An antibody Fv against an archaeal Lrp/AsnC family transcriptional regulator

The surface covered by the binder was a largely helical patch, rich in lysine, on an Lrp/AsnC family transcriptional regulator from a Candidatus Bathyarchaeota archaeon. It comprised two helical segments, the loops that followed them and part of a strand. The binder was an antibody Fv, made of paired heavy-chain and light-chain variable domains. None of the binders described here was made or assayed; their structures and the effects on binding are all predictions.

Target sequence: MLSRQINGYKKGLKMLVILNVFVDQKKGDKVVKELSKLPEIKDIYEVVGECDLIALASVNDMGEFREFLKNKALSIKGVKSAVTMVVSHIYKKDGKTTYE

Starting Fv: VH: DVQLQESGPSLVKPSQTLSLTCSVTGDSITRGFWSWIRKFPGNRLEYMGYVSPKGNTYYNPSLKSRISITRDTSKNQYYLDLNSVTTEDTATYYCANSPPGYWGQGTLVTVSA VL: DIVLTQSPATLSVTPGNSVSLSCRASQSVKVFLHWYQQKSHESPRLLIKAASIRASGIPSRFSGSGSGTDFTLSINSVETEDFGMYFCQQGYDDPDTFGGGTKLEIK

Co-folded model of the target and the binder:
């Protein structure tokens, strides 16, 4: 049984978005430096894979996210592009399960 | 809280190397970006360079042939070496981090015969 | 290098009044403009990052606005502890550069 109250959708719920960031060569440090200043950005990982960085962003809603993406994240010199994925559910975080 | 403190000589002769130490407490220098910035007489600030969390360096092109920034993670210190100084290098030298942009108190270095 | 021009060079104000400080960039720095305060004999202190985001612990009387080439730091109801130097820094393009500063002094 899962109550709507348990989901916490009414109050303080943040929208979480994973950014797969593609960076110009030799600009990785600059991009990390500038992303790190943005309060919407909660985590940044340099990865070995199809993208260069994975960042977790927390915003209040999709409108706020689109403004953040356009005016802040994508505006950093050295960011080529970002692929966004909205987090729909968190099952485990920091080694701890997050659902009942 | 993070605290940064510059140390080193206050007087350096022309053609010598200016060497400064930034001692950091309250966080590891393996986190964030650690910079050197100087303020000339007359309030002009110049960004000199940084060392990244991974130990990579960036140097302002105006200084690239003369500047070196290094670190000792076991002492939680990072360093500035500026070679072949002239009187035009007289300034207050600051260490600083980002994020969140804390600065040291600054140290005045005078280059004079 | 991106040149940041701050105006006025000196701003005299009676405590309790509000002021605005200007920083103009020679080319767009998008929102990557930061503001610092430096009082006499103190370390510089970050006030505003990314044009409009107050740094931790900064009183709400400080606010920043602008994007592109024109930026403003506003101080509502100036307090006596606010007198000192204010400078902007751009982090958009390397090398980072700073404005020449505005001295805020008592009228």
């Amino acid at each position: 049984m899962l109550s709507r109250q348990i989901n916490g959708y009414k109050k303080g719920l943040k929208m979480l978005v994973i950014l797969n960031v593609f960076v110009d060569q030799k600009k990785g440090d600059k991009v990390v430096k500038e992303l790190s200043k943005l309060p919407e950005i909660k985590d940044i990982y340099e990865v070995v894979g199809e993208c260069d960085l994975i960042a977790l962003a927390s915003v209040n809603d999709m409108g706020e996210f689109r403004e953040f993406l356009k005016n802040k994240a994508l505006s950093i010199k050295g960011v080529k592009s970002a692929v966004t994925m909205v987090v729909s559910h968190i099952y485990k975080k920091d080694g701890k399960t997050t659902y009942e | 809280d993070v605290q940064l403190q510059e140390s080193g000589p206050s007087l350096v002769k022309p053609s010598q190397t200016l060497s400064l130490t930034c001692s950091v407490t309250g966080d590891s220098i393996t986190r964030g970006f650690w910079s050197w910035i100087r303020k000339f007489p007359g309030n002009r600030l110049e960004y000199m360079g940084y060392v990244s969390p991974k130990g990579n360096t960036y140097y302002n092109p105006s200084l690239k042939s003369r500047i070196s920034i290094t670190r000792d993670t076991s002492k939680n210190q990072y360093y500035l070496d500026l070679n072949s100084v002239t009187t035009e290098d007289t300034a207050t030298y600051y260490c600083a981090n980002s994020p969140p942009g804390y600065w040291g108190q600054g140290t005045l270095v005078t280059v004079s015969a | 290098d991106i040149v940041l021009t701050q105006s006025p060079a000196t701003l005299s104000v009676t405590p309790g009044n509000s002021v605005s400080l200007s920083c103009r960039a020679s080319q767009s720095v998008k929102v990557f403009l930061h503001w610092y305060q430096q009082k006499s004999h103190e370390s510089p202190r970050l006030l505003i990052k990314a044009a409009s985001i107050r740094a931790s612990g900064i009183p709400s009387r400080f606010s920043g606005s602008g994007s592109g080439t024109d930026f403003t730091l506003s101080i509502n109801s100036v307090e006596t502890e606010d007198f000192g130097m204010y400078f902007c820094q751009q982090g958009y393009d390397d090398p980072d550069t700073f404005g020449g500063g505005t001295k805020l002094e008592i009228k």

Residues are numbered sequentially along each chain, not by an antibody convention. In the starting model, heavy-chain Phe33 and Tyr50 lay against the target helix around Asp29 and Lys33, and heavy-chain Pro99 met target Ser36 a turn further along. Light-chain Phe32 covered target Lys72, Ser75 and Ile76, while light-chain Tyr92 rested against target Lys77. Light-chain Asp93, Asp94 and Asp96 formed salt bridges with target lysines, and heavy-chain Lys54 paired with target Glu46. A script chose the edits, and each variant was built on the running best and judged against it.

1. The combination of heavy-chain S52Y and light-chain F32I+Y92E was predicted to be strongly deleterious. Heavy-chain Ser52, in CDR-H2, had only grazed target Asp29, but the light-chain edits removed aromatic rings that had lain along the target from Lys72 to Lys77. Isoleucine and glutamate offer no comparable flat face, so lost packing was a plausible cause. The complex could not be modelled reliably, however, and the loss could not be assigned to any one edit. The starting design remained the running best.

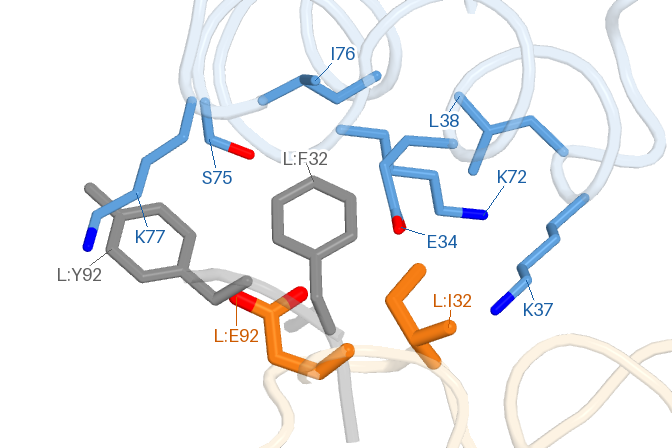
Light-chain F32I+Y92E are shown near target Lys72, Ser75, Ile76 and Lys77, with old side chains in gray, new ones in orange and target residues in blue. Dashes in these pictures mark polar contacts in a single prediction; the description keeps to bonds found in a majority of the models.

2. With heavy-chain S98Y, predicted affinity decreased. This CDR-H3 serine had been at the limit of contact with target Lys33 and Lys37, and the tyrosine reached far enough to lie against Lys37. Although an aromatic ring can pair well with the hydrocarbon stem of a lysine, the added contact brought no net benefit. The ring may have been too bulky for a position beside these charged side chains, and the edit was dropped.

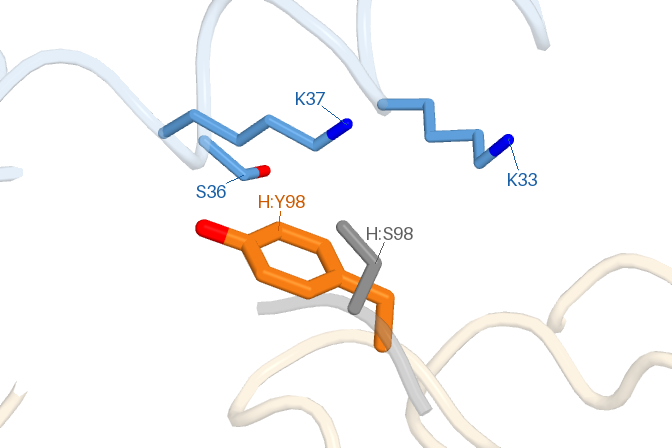
Heavy-chain S98Y is shown with target Lys33, Ser36 and Lys37.

3. Heavy-chain S52H underperformed the running best in silico. Where serine had scarcely reached target Asp29, histidine pressed against it and formed a hydrogen bond. At the same time, heavy-chain Tyr50 lost its packing against that aspartate, and heavy-chain Asn56 lost its hydrogen bond to it. The histidine thus appeared to displace its CDR-H2 neighbours from a shared partner, at a cost greater than the new bond repaid. Serine was retained.

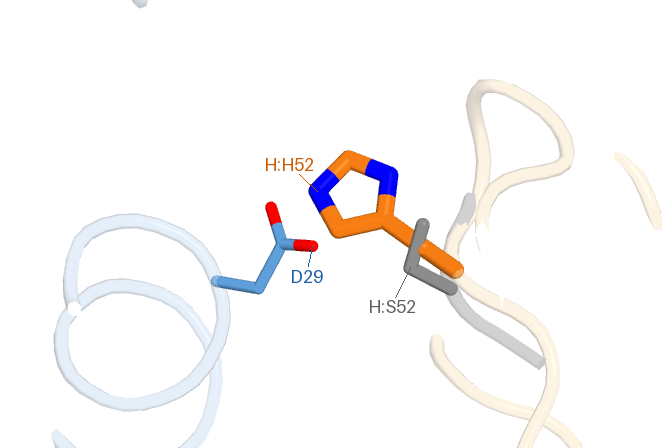
Heavy-chain S52H is shown beside target Asp29.

4. Heavy-chain P99V was predicted to be beneficial. Proline at this CDR-H3 position had contacted target Ser36; valine kept that contact and extended it to Lys37. The adjacent heavy-chain Ser98 also settled against target Lys33. A compact, branched side chain probably suited the stem of Lys37, and release from the backbone constraint of proline may have let the loop follow the helix more closely. This variant became the running best.

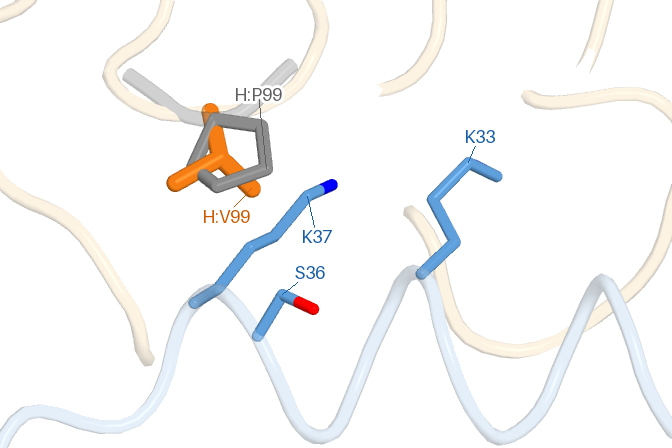
Heavy-chain P99V is shown with target Lys33, Ser36 and Lys37.

5. The heavy-chain edit F33L lowered predicted affinity. The CDR-H1 phenylalanine had spanned target Asp29, Val32 and Lys33, whereas leucine no longer reached Val32, one of the few nonpolar side chains in the patch. Packing also disappeared between heavy-chain Tyr50 and target Lys33, and between light-chain Asp94 and target Lys30. Gains elsewhere, including hydrogen bonds from light-chain His34 to target Glu34 and Lys37, did not compensate. The breadth of the ring seemed to matter as well as its hydrophobicity, and phenylalanine stayed.

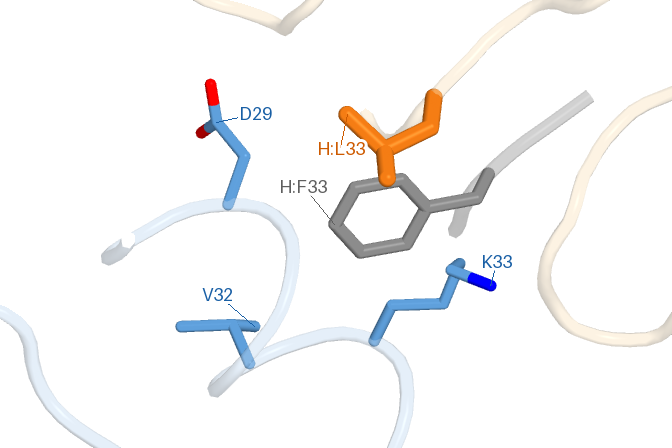
Heavy-chain F33L is shown against target Asp29, Val32 and Lys33.

6. When heavy-chain F33Y was joined by light-chain D93R+D96G, predicted affinity decreased sharply. In CDR-L3, Asp93 had formed a salt bridge with target Lys77, and Asp96 had bridged to target Lys30 and Lys33, though it also lay near the like charge of target Glu34. Reversing one charge and deleting the other probably weakened the attraction to this basic surface, whatever repulsion was relieved. No dependable model of the complex emerged, so the effect of the added tyrosine hydroxyl remained unknown. None of the edits was kept.

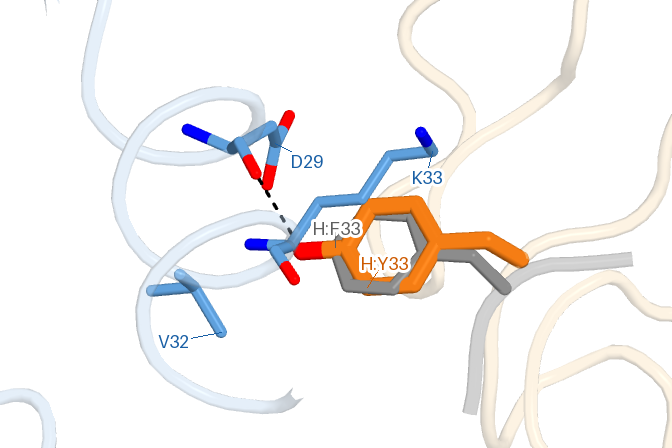
Heavy-chain F33Y is shown with target Asp29, Val32 and Lys33.

7. Light-chain F32P was predicted to be deleterious. Proline at this CDR-L1 position still touched target Ser75 and Ile76, but gave up the contact that phenylalanine had made with Lys72. Light-chain Val31 gained packing against target Ser75 and light-chain His34 gained hydrogen bonds to target Glu34 and Lys37, while light-chain Asp94 lost its packing against target Lys30. The shorter reach of proline, perhaps together with its restricted backbone, was the likely cost. The running best was unchanged.

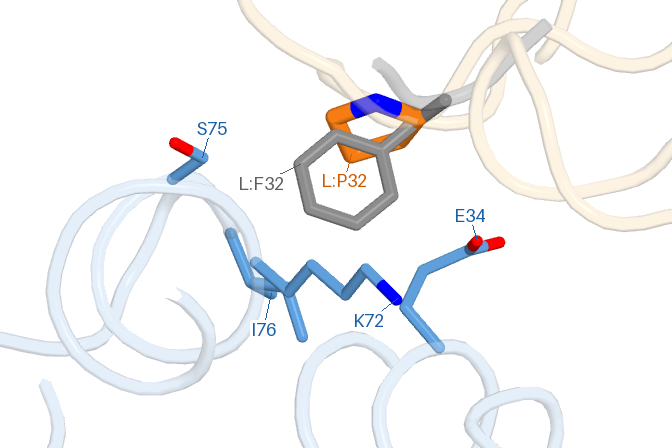
Light-chain F32P is shown among target Glu34, Lys72, Ser75 and Ile76.

8. A variant carrying heavy-chain F33P+V99Y and light-chain Y92D underperformed by a wide margin in silico. The original residues had packed against separate parts of the target: heavy-chain Phe33 around Val32, heavy-chain Val99 at Ser36 and Lys37, and light-chain Tyr92 at Lys77. The edits took rings from two of these sites and put one where a small side chain had fitted. Any of them could have done harm, and the placement of the Fv was too uncertain to distinguish among them. The variant was set aside.

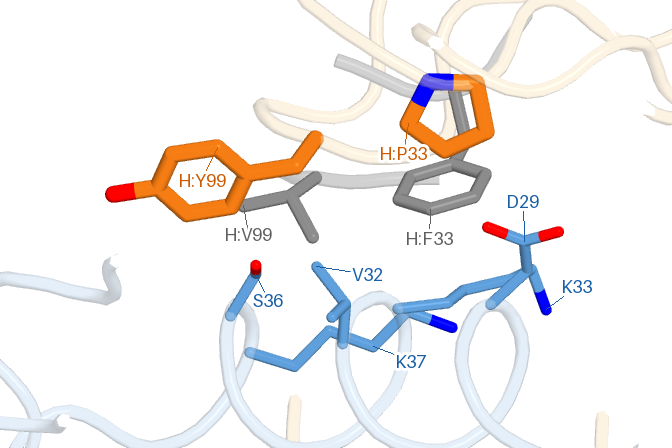
Heavy-chain F33P+V99Y are shown along target Asp29, Val32, Lys33, Ser36 and Lys37.

9. Light-chain D93L decreased predicted affinity and was not adopted. Leucine lay against target Lys77 as aspartate had, but could not form the salt bridge, and no other contact changed. This made for an unusually clean comparison. A lysine offers both a nonpolar stem and a charged tip, and the result suggested that pairing with the tip was an important part of what this position contributed.

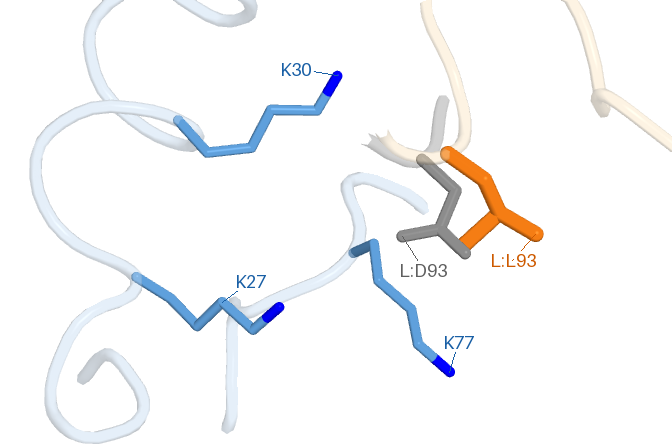
Light-chain D93L is shown with target Lys27, Lys30 and Lys77.

10. Light-chain Y92Q was predicted to be strongly deleterious. The CDR-L3 tyrosine had packed against target Lys77, while glutamine made only glancing contact with Lys30, Ser75, Ile76 and Lys77. Elsewhere, heavy-chain Lys54 gained packing against target Glu46. A flexible polar side chain apparently could not supply the broad, rigid surface on which Lys77 had rested, and tyrosine was kept.

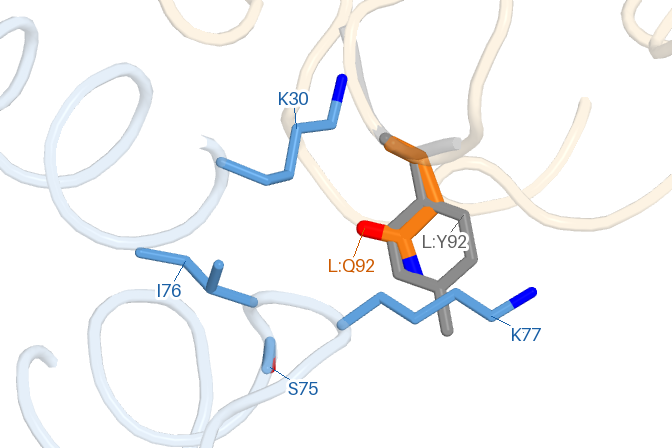
Light-chain Y92Q is shown near target Lys30, Ser75, Ile76 and Lys77.

11. At the same position, light-chain Y92M produced a large decrease in predicted affinity. Methionine merely brushed target Lys30, Ser75 and Lys77. New packing elsewhere, including light-chain Val31 against target Lys72 and light-chain Phe32 against target Glu34, did not make up the difference. Since both a polar and a nonpolar replacement had fared poorly, the important feature was probably the shape of the tyrosine ring, although a role for its hydroxyl was not excluded. This edit was also discarded.

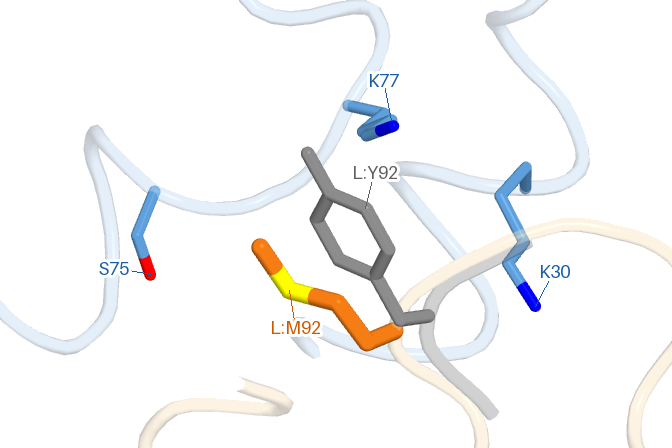
Light-chain Y92M is shown near target Lys30, Ser75 and Lys77.

12. Heavy-chain S52K with light-chain Y92E+D93F greatly underperformed the running best in silico and was not retained. In principle, the new lysine might have paired with target Asp29, and the light-chain edits still offered target Lys77 a ring and a carboxylate, in exchanged order. Yet no reliable bound arrangement was found. The result was consistent with the earlier single edits at light-chain positions 92 and 93, and hinted that each group had to occupy its own place, though the three effects could not be separated.

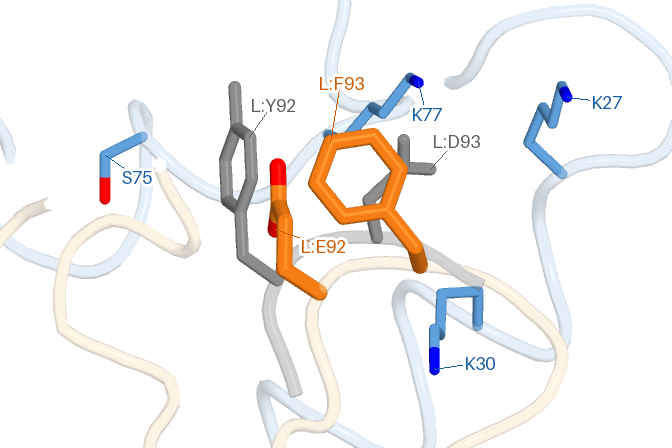
Light-chain Y92E+D93F are shown with target Lys27, Lys30, Ser75 and Lys77.

13. Light-chain H34R+Y92W+D93S was predicted to be highly deleterious. His34, in CDR-L1, had been in marginal contact with target Glu34 and Lys37. Arginine added bulk and positive charge there, serine removed the carboxylate that had paired with target Lys77, and tryptophan enlarged the neighbouring ring. The modelled complex was too uncertain for its contacts to be read. Whether tryptophan alone could replace light-chain Tyr92 therefore remained open, and the running best still differed from the start only by heavy-chain P99V.

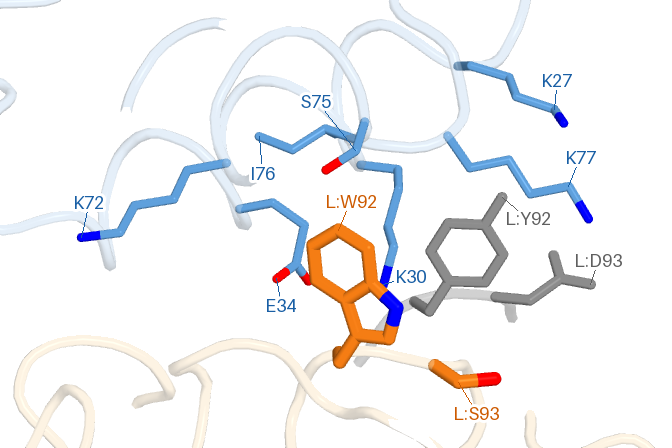
Light-chain Y92W+D93S are shown with target residues including Lys30, Ser75, Ile76 and Lys77.

14. With heavy-chain S98D and light-chain K30H+G91T, predicted affinity increased. Heavy-chain Asp98 kept the packing that serine had made against target Lys33 and added salt bridges to Lys33 and Lys37. A short carboxylate seemed to suit these lysines in a way that tyrosine had not. In CDR-L3, Thr91 preserved the backbone hydrogen bond from glycine to target Lys30 and added hydrogen bonds to target Glu34 and Lys37, as befits a hydroxyl that can both donate and accept. In CDR-L1, His30 lay against target Ser75 as lysine had, while light-chain Val31 and Phe32 gained contacts with target Lys72 and Glu34, respectively. Removing a positive charge near a basic surface may also have helped. No single edit could be credited, and all three passed into the new running best.

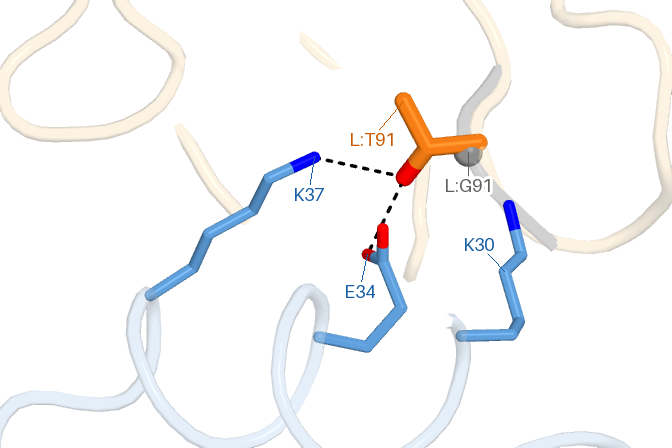
Light-chain G91T is shown with target Lys30, Glu34 and Lys37.

15. Heavy-chain F33L+D98S, together with light-chain H30K, underperformed severely in silico. Leucine again failed to reach target Val32, and the return to serine removed the salt bridges to target Lys33 and Lys37; the restored lysine still touched target Ser75. Light-chain Thr91 lost its hydrogen bond to target Lys37. Heavy-chain Tyr50 shifted its contact from target Lys33 to Asp29, which heavy-chain Ser52 now also engaged. The drop was larger than F33L alone had caused in an earlier background, suggesting that at least one of the two reversed edits had been useful. The running best stood.

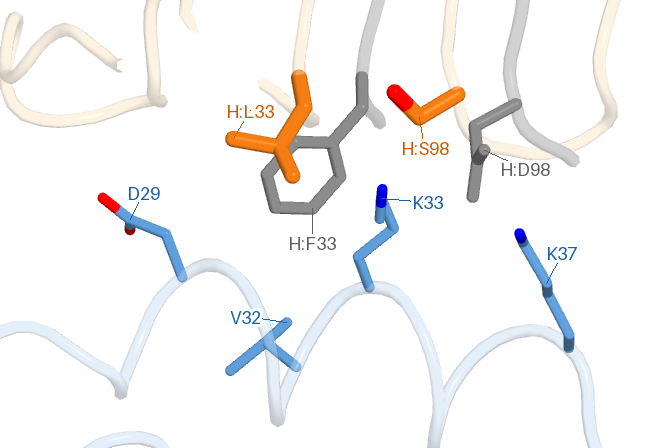
Heavy-chain F33L+D98S are shown with target Asp29, Val32, Lys33 and Lys37.

16. Light-chain H30L was predicted to be strongly deleterious, and histidine was retained. Both side chains packed against target Ser75, so the direct contact did not explain the size of the loss. Elsewhere, light-chain Phe32 lost its packing against target Ser75, as did heavy-chain Val99 against target Lys37, while heavy-chain Ser52 gained packing and a hydrogen bond with target Asp29. These scattered changes may have reflected a shift in how the Fv sat on the target. The comparison favored histidine over leucine, but did not establish that it was better than the original lysine.

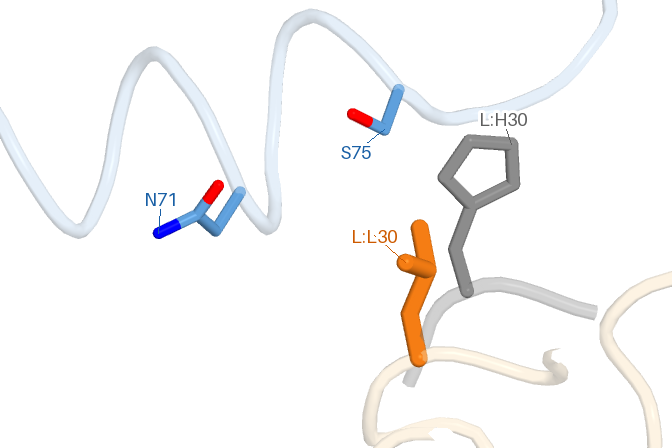
Light-chain H30L is shown beside target Asn71 and Ser75.

The best design overall was variant 14, which carried heavy-chain S98D+P99V and light-chain K30H+G91T. It far outperformed the starting design in silico, and its interface was modelled with confidence.

Final Fv: VH: DVQLQESGPSLVKPSQTLSLTCSVTGDSITRGFWSWIRKFPGNRLEYMGYVSPKGNTYYNPSLKSRISITRDTSKNQYYLDLNSVTTEDTATYYCANDVPGYWGQGTLVTVSA VL: DIVLTQSPATLSVTPGNSVSLSCRASQSVHVFLHWYQQKSHESPRLLIKAASIRASGIPSRFSGSGSGTDFTLSINSVETEDFGMYFCQQTYDDPDTFGGGTKLEIK

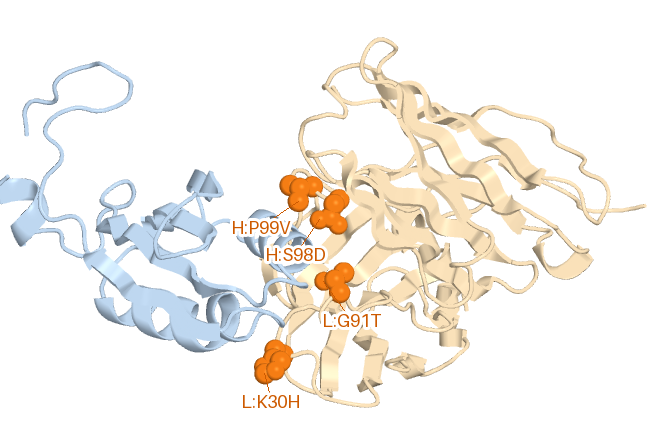
The whole final complex is shown with the target in pale blue, the binder in pale orange and the side chains that differ from the start as orange spheres.

The predictions favored a binder that engaged both parts of the target's lysines, with carboxylates at their tips and well-fitted side chains along their stems. Target Lys77 was the clearest case, calling for tyrosine at light-chain position 92 and aspartate at position 93. Phenylalanine was preferred at heavy-chain position 33, where it reached target Val32, and at light-chain position 32, where it spanned target Lys72, Ser75 and Ile76. A compact valine at heavy-chain position 99 suited target Ser36 and Lys37.

Three further features were favored as a group: a short acid at heavy-chain position 98 facing target Lys33 and Lys37, a small hydroxyl-bearing residue at light-chain position 91 facing target Glu34 and Lys37, and histidine at light-chain position 30 against target Ser75. Salt bridges from light-chain Asp94 and Asp96 to target Lys30, and from heavy-chain Lys54 to target Glu46, also supported the modelled interface, although none was probed alone.

The predictions disfavored replacing the contacting aromatic rings with smaller or more flexible side chains, and removing negative charge from CDR-L3. They also weighed against leucine at light-chain position 30 and bulky rings at heavy-chain positions 52 and 98. Several underperforming variants gained hydrogen bonds or packing, so on this surface a new contact was best judged alongside whatever had been lost in making it.